Interviewer: The target is a PIN domain nuclease from a toxin-antitoxin system: MNILLDTHILIWSIVDPDQIPKPILNKIEDSGNKVYVSYITLWEIALKQSIGKLDLKGFDIKDLPDFCIQQGFEFISLESSDSLGISNLPSKENHRDPFDRMLIVQAKNRDYFFASVDEKMDQYRADGLKLLNS

The starting binder is a nanobody: QVQLVESGGALVQPGGSLRLSCAASGFTVIPLNVRWYRQAPGKEREWVAGMLGSSGSTSYEDSVKGRFTISRDDARNTVYLQMNSLKPEDTAVYYCNVFLRRDYWGQGTQVTVSS

In silico complex, binder last:
Amino acid sequence: MNILLDTHILIWSIVDPDQIPKPILNKIEDSGNKVYVSYITLWEIALKQSIGKLDLKGFDIKDLPDFCIQQGFEFISLESSDSLGISNLPSKENHRDPFDRMLIVQAKNRDYFFASVDEKMDQYRADGLKLLNS
Amino acid sequence: QVQLVESGGALVQPGGSLRLSCAASGFTVIPLNVRWYRQAPGKEREWVAGMLGSSGSTSYEDSVKGRFTISRDDARNTVYLQMNSLKPEDTAVYYCNVFLRRDYWGQGTQVTVSS
Repeated sequence: MNILLDTHILIWSIVDPDQIPKPILNKIEDSGNKVYVSYITLWEIALKQSIGKLDLKGFDIKDLPDFCIQQGFEFISLESSDSLGISNLPSKENHRDPFDRMLIVQAKNRDYFFASVDEKMDQYRADGLKLLNS
Repeated sequence: QVQLVESGGALVQPGGSLRLSCAASGFTVIPLNVRWYRQAPGKEREWVAGMLGSSGSTSYEDSVKGRFTISRDDARNTVYLQMNSLKPEDTAVYYCNVFLRRDYWGQGTQVTVSS
């Protein structure tokens, strides 16, 4: 199974792993699964910290690459098909977060499972998103 | 293989001091969060202290704040817990922990505070 983490799951892995729901944690622990982190997630974390909207409890964002490598997480980069693919992702009135929507496109393009606790993600199943939490 | 080995636990009198060590192998303690936990007889394991990332940001459980100090030696890949002004309530097995896709625990080291 190939799994793309949403930003919240990565942050919890850093500051409070006990917050990760057990079904998601069991899939992350399974050595037969590949776990991916998008560079969009790194960008989101860096941006939100720089504008005072994210508290990592003193964790230095410069440590993010080494942290992920030690977890055995693999990075995915942004492809042109990811950037342009958001134009084909139907708008949702109650979900407009551009970072989440880019991650959804990346997961769809790669046929990855998306690990998220946000209930608003369920509406993207109709758009072909595979969700780990259900 | 990921391994954590605690040492330095002993019997001490109230008001005494101990320094615990957690030697890590199979991973680098920087940039990870290495944490100390303790488990008293008949109680659940409880968080005591943590050191976060390369910045070395520290946090402590309220009952140990000001008495315990977490530190590390990057060259030896080892984390320490300096415990001062020890009380009978600090009697427990002390464990270090790291999260690497799952929790890893050491075998623990016994601290006993008794007159």

Where do they meet?

Designer: CDR1 lies against the target helix spanning D63 to Q71, CDR2 beside the target's K57 to F59 loop, and CDR3 among target residues P17, L25, I28 and F73. Numbering is sequential along each chain, not by antibody convention. All structures and outcomes here are computed, with no experiment behind them.

Interviewer: True or false: the variant with N33L in CDR1 and R101I in CDR3 binds less tightly than the start.

Designer: True, far less tightly by prediction. Binder N33 grazes target I14 and V15, while R101 hydrogen-bonds to the backbone of target I28 and N33. Isoleucine's side chain cannot do that, which may be why no reliable pose emerges, though either mutation could be responsible.

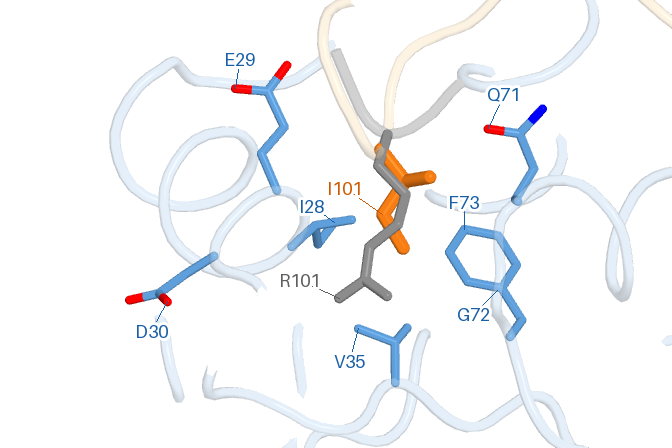
R101I near target I28, Q71 and F73, with the old side chain gray, the new one orange and target residues blue. Dashes in these pictures mark polar contacts in a single prediction; the description keeps to bonds found in a majority of the models.

Interviewer: How does F99W in CDR3 affect recognition?

Designer: Predicted recognition improves greatly. Tryptophan keeps phenylalanine's packing against target S13, P17 and L25 and its backbone hydrogen bond to Q71, and adds packing against I28, Q71 and F73. The larger ring probably fills this mostly hydrophobic pocket better. This variant becomes the incumbent, the design that further mutations build on.

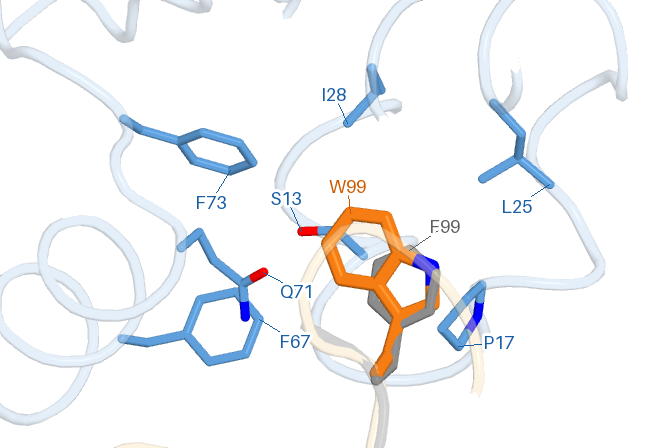
F99W among target S13, P17, L25, I28 and F73.

Interviewer: Does G50L in CDR2, with W99L, enhance binding?

Designer: No, modelled binding falls sharply, and the binder has no dependable placement. Leucine probably underfills the tryptophan's pocket. G50 has no steady target contact, but a side chain there might disturb the nanobody itself.

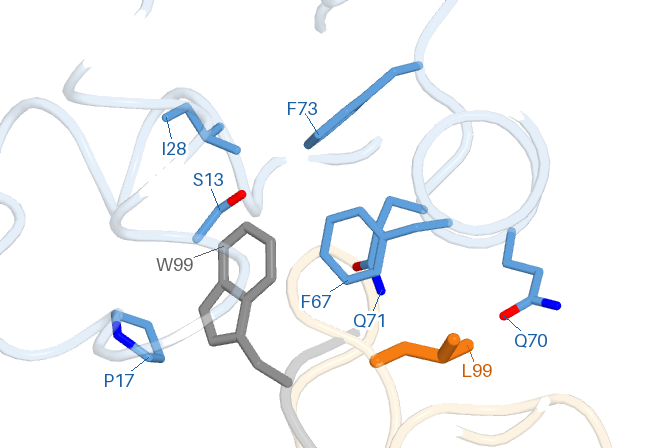
W99L beside target S13, P17, I28 and F73.

Interviewer: True or false: N33T with R35V, both in CDR1, weakens binding.

Designer: True, the predicted loss is large, with no convincing pose. Binder N33 only brushes target I14 and V15, and R35 only brushes D16 and P17, so the contacts don't explain it.

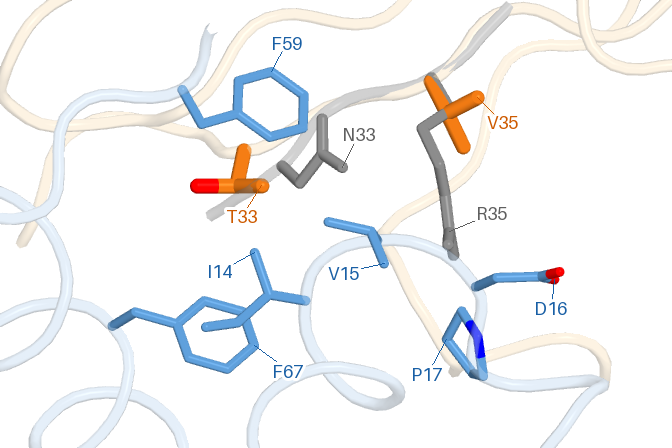
N33T and R35V laid onto the earlier design's pose, near target I14, V15, D16 and P17.

Interviewer: What happens to recognition with P31N and R35I in CDR1?

Designer: It suffers badly in the prediction. P31 rests against target D66 in the incumbent, whereas asparagine just grazes Q70, and position 35 remains marginal. Binder R45 gains a salt bridge to target D18, but that apparently cannot offset L32, W99 and L100 losing their packing against target F67, F73 and Q70, respectively.

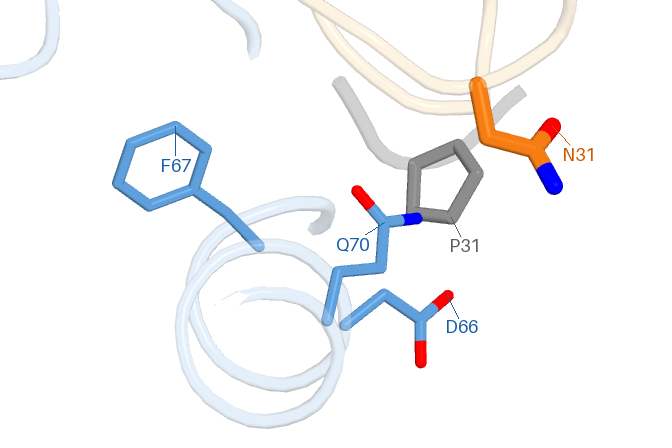
P31N near target D66, F67 and Q70.

Interviewer: Does the CDR2 variant with S57Q and S59G enhance binding?

Designer: No, computed binding is much reduced. Position 57 trades a light touch on target G58 for packing against D60, and the new glycine skims K57 and G58. Despite new hydrogen bonds from binder N33 and R35, contacts with target D63, D66 and F67 are lost, suggesting a poorer hold on that helix.

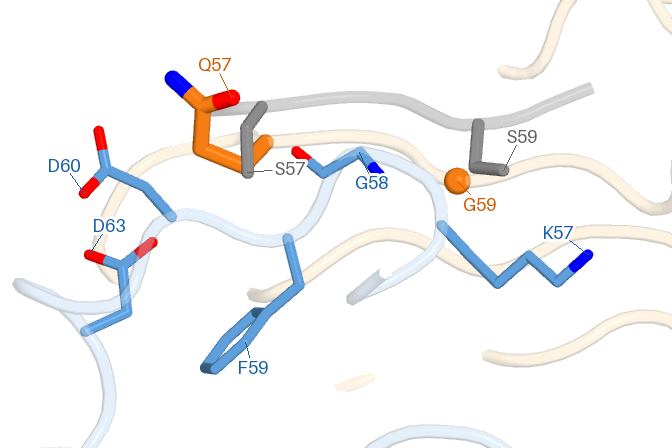
S57Q and S59G beside target K57, G58 and D60.

Interviewer: True or false: P31V with G53Q in CDR2 binds less tightly than the incumbent.

Designer: True, it is predicted to bind less tightly. Position 31 swaps packing against target D66 for a backbone hydrogen bond to Q70, and position 53 loses its faint contact with D63. Binder R35 gains hydrogen bonds, but L32, S54 and L100 lose contacts along the target helix, which may matter more.

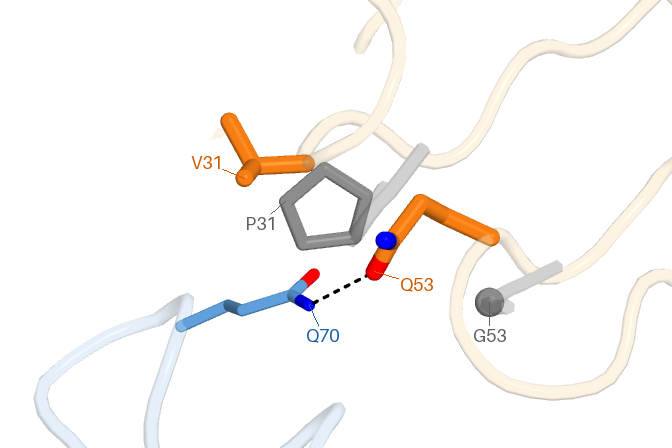
P31V and G53Q with target Q70, the old binder laid onto the new pose.

Interviewer: Help me understand the effect of G53L and S54F in CDR2.

Designer: Modelled recognition suffers severely. G53 sits close to target D63, and S54 makes a backbone hydrogen bond to it, while the variant finds no trustworthy pose. Two bulky hydrophobic groups probably suit this acidic spot poorly, and losing glycine may strain the loop.

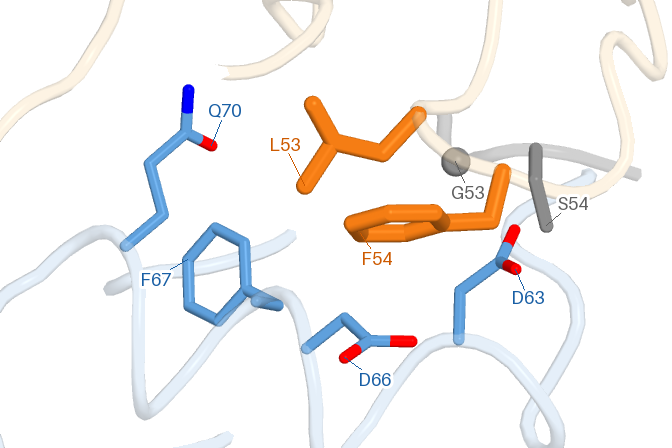
G53L and S54F near target D63, D66 and F67.

Interviewer: Does G50L with L100A in CDR3 strengthen binding?

Designer: No, expected binding is far weaker, and the pose is uncertain. Alanine would offer less surface than L100 does against target Q70. However, both variants containing G50L fare badly, so the loss cannot be assigned to L100A alone.

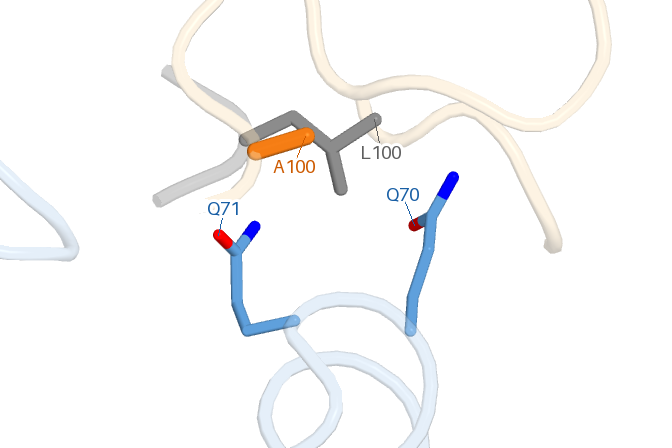
L100A beside target Q70 and Q71.

Interviewer: True or false: L100V with R101W loosens binding.

Designer: True, and greatly, according to the prediction. In the incumbent, L100 leans on target Q70, while R101 lies along V35, Q71 and F73 and hydrogen-bonds to the target backbone. The variant has no credible pose. Rigid tryptophan probably cannot reproduce arginine's reach and multiple donors, though valine may contribute.

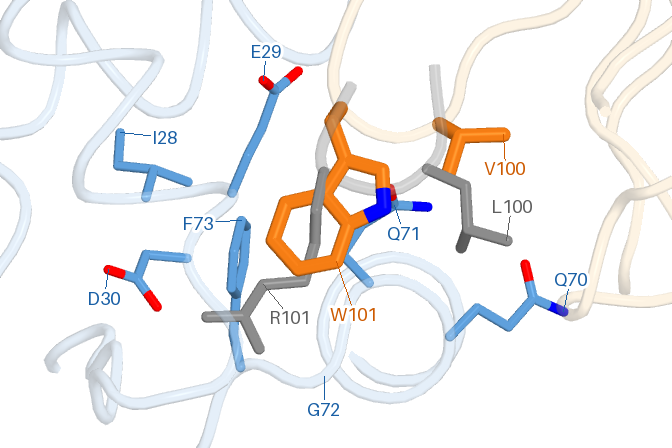
L100V and R101W near target I28, Q70, Q71 and F73.

Interviewer: What do P31I in CDR1 and D103H in CDR3 do to recognition?

Designer: Predicted recognition improves. Where proline meets only target D66, isoleucine covers D63, D66, F67 and Q70. Histidine replaces a negative charge close to target D18 with a hydrogen bond to it. Broader packing and relief of repulsion are both plausible causes, and both mutations carry forward in the new incumbent.

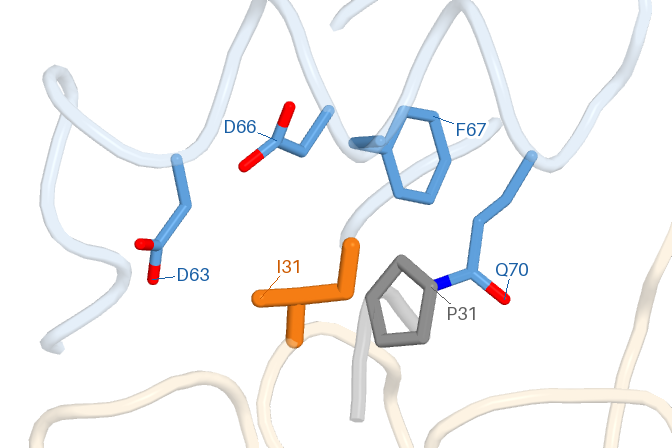
P31I against target D63, D66, F67 and Q70.

Interviewer: Does S57D with R101N enhance binding?

Designer: No, computed binding drops steeply, leaving no reliable pose. In the incumbent, S57 hydrogen-bonds to the backbone of target K57, and R101 to that of target I28, D30 and N33. Asparagine is probably too short to bridge those three, and aspartate adds negative charge near an acidic stretch.

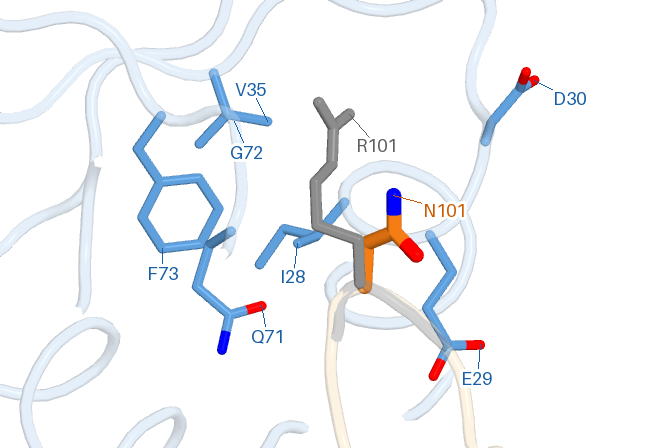
R101N laid onto the earlier design's pose, near target I28, D30 and F73.

Interviewer: True or false: the CDR2 variant with L52F and G53T binds less tightly.

Designer: True, far less tightly as modelled. Phenylalanine keeps leucine's contact with target F59 and exchanges K57 for I14 and G58, while threonine finds no steady partner. Binder S54 and S57 lose hydrogen bonds to target D63 and K57, so the added bulk may displace the loop.

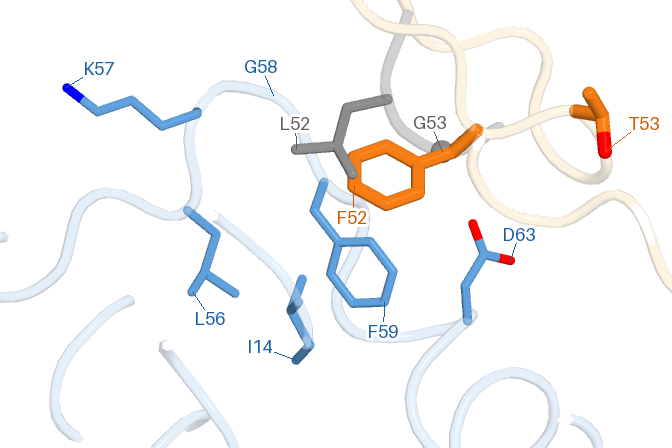
L52F and G53T near target I14, K57, G58 and F59.

Interviewer: How does recognition respond to G53E with S54Y?

Designer: It is predicted to suffer greatly, and the pose shifts. Serine's hydrogen bonds to target D63 give way to tyrosine contacts with H8 and I11, while glutamate merely grazes V15. Binder I31 and L32 lose target D66 and F67. Repulsion between glutamate and D63, or tyrosine's size, could drive the move.

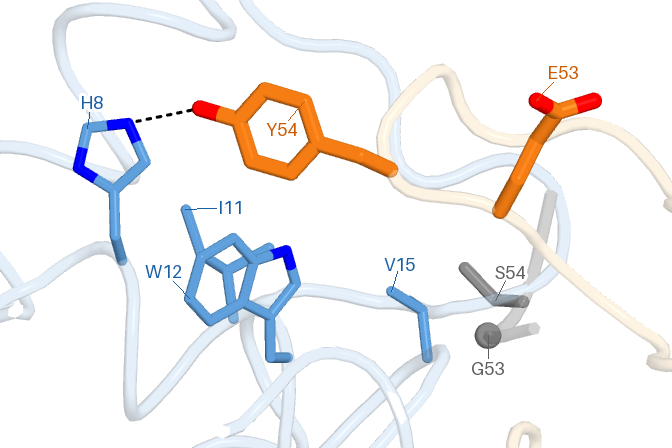
G53E and S54Y near target H8, I11 and V15, the old binder laid onto the new pose.

Interviewer: Do T28V and I31V in CDR1 enhance binding?

Designer: No, predicted binding is essentially unaltered, and the incumbent stays. Binder position 28 bonds to target Q70 through its backbone, which valine preserves. V31 keeps target D63 and D66 but gives up F67 and Q70, perhaps offset by a new hydrogen bond from binder R35 to the backbone of target V15.

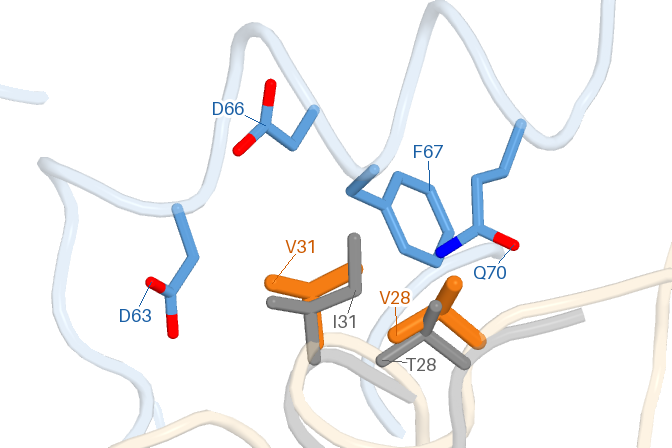
T28V and I31V beside target D63, D66, F67 and Q70.

Interviewer: True or false: S54R with S57R weakens binding.

Designer: False; modelled binding is roughly equal, so neither mutation is kept. The serines' hydrogen bonds are replaced by salt bridges, R54 to target D63 and R57 to target D55, while binder L52 moves from target F59 to V15. The cost of desolvating and ordering long charged side chains may cancel the gain.

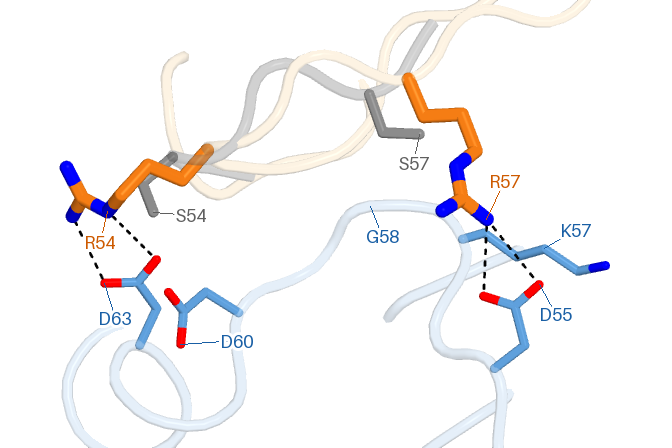
S54R and S57R near target D55, K57 and D63.

Interviewer: Which design is best overall?

Designer: The one carrying P31I, F99W and D103H, which has a confidently modelled interface and is predicted to bind far better than the start: QVQLVESGGALVQPGGSLRLSCAASGFTVIILNVRWYRQAPGKEREWVAGMLGSSGSTSYEDSVKGRFTISRDDARNTVYLQMNSLKPEDTAVYYCNVWLRRHYWGQGTQVTVSS

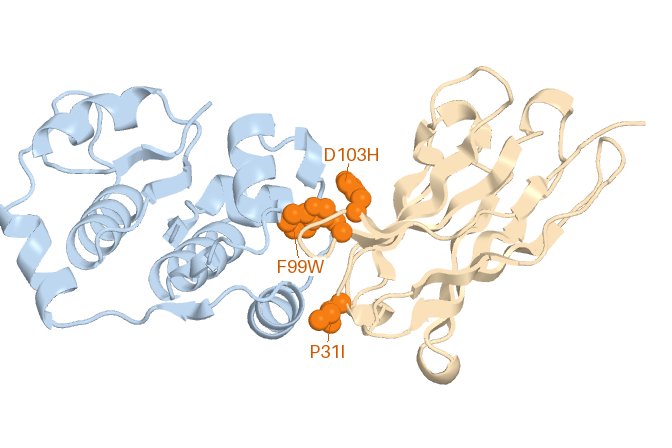
The whole final complex, with the target pale blue, the binder pale orange and side chains that differ from the start as orange spheres.

Interviewer: So what does this target want from a binder?

Designer: The predictions favor a large aromatic at binder position 99, where tryptophan in the pocket lined by target P17, L25, I28 and F73 is the only gain traced to a single mutation. They also favor keeping L100 against target Q70 and R101 reaching the target backbone. A branched hydrophobic residue at binder 31, beside L32, suits the target helix, and a hydrogen-bonding residue at 103 appears preferable to an acid opposite target D18. Binder positions 54 and 57 accept paired serines or arginines.

Judging from paired mutations, the predictions argue against enlarging binder G50 or G53, putting aromatics at 54, replacing R101, or making R35 hydrophobic. New contacts elsewhere do not seem to repay a lost hold on the target helix from D63 to Q71.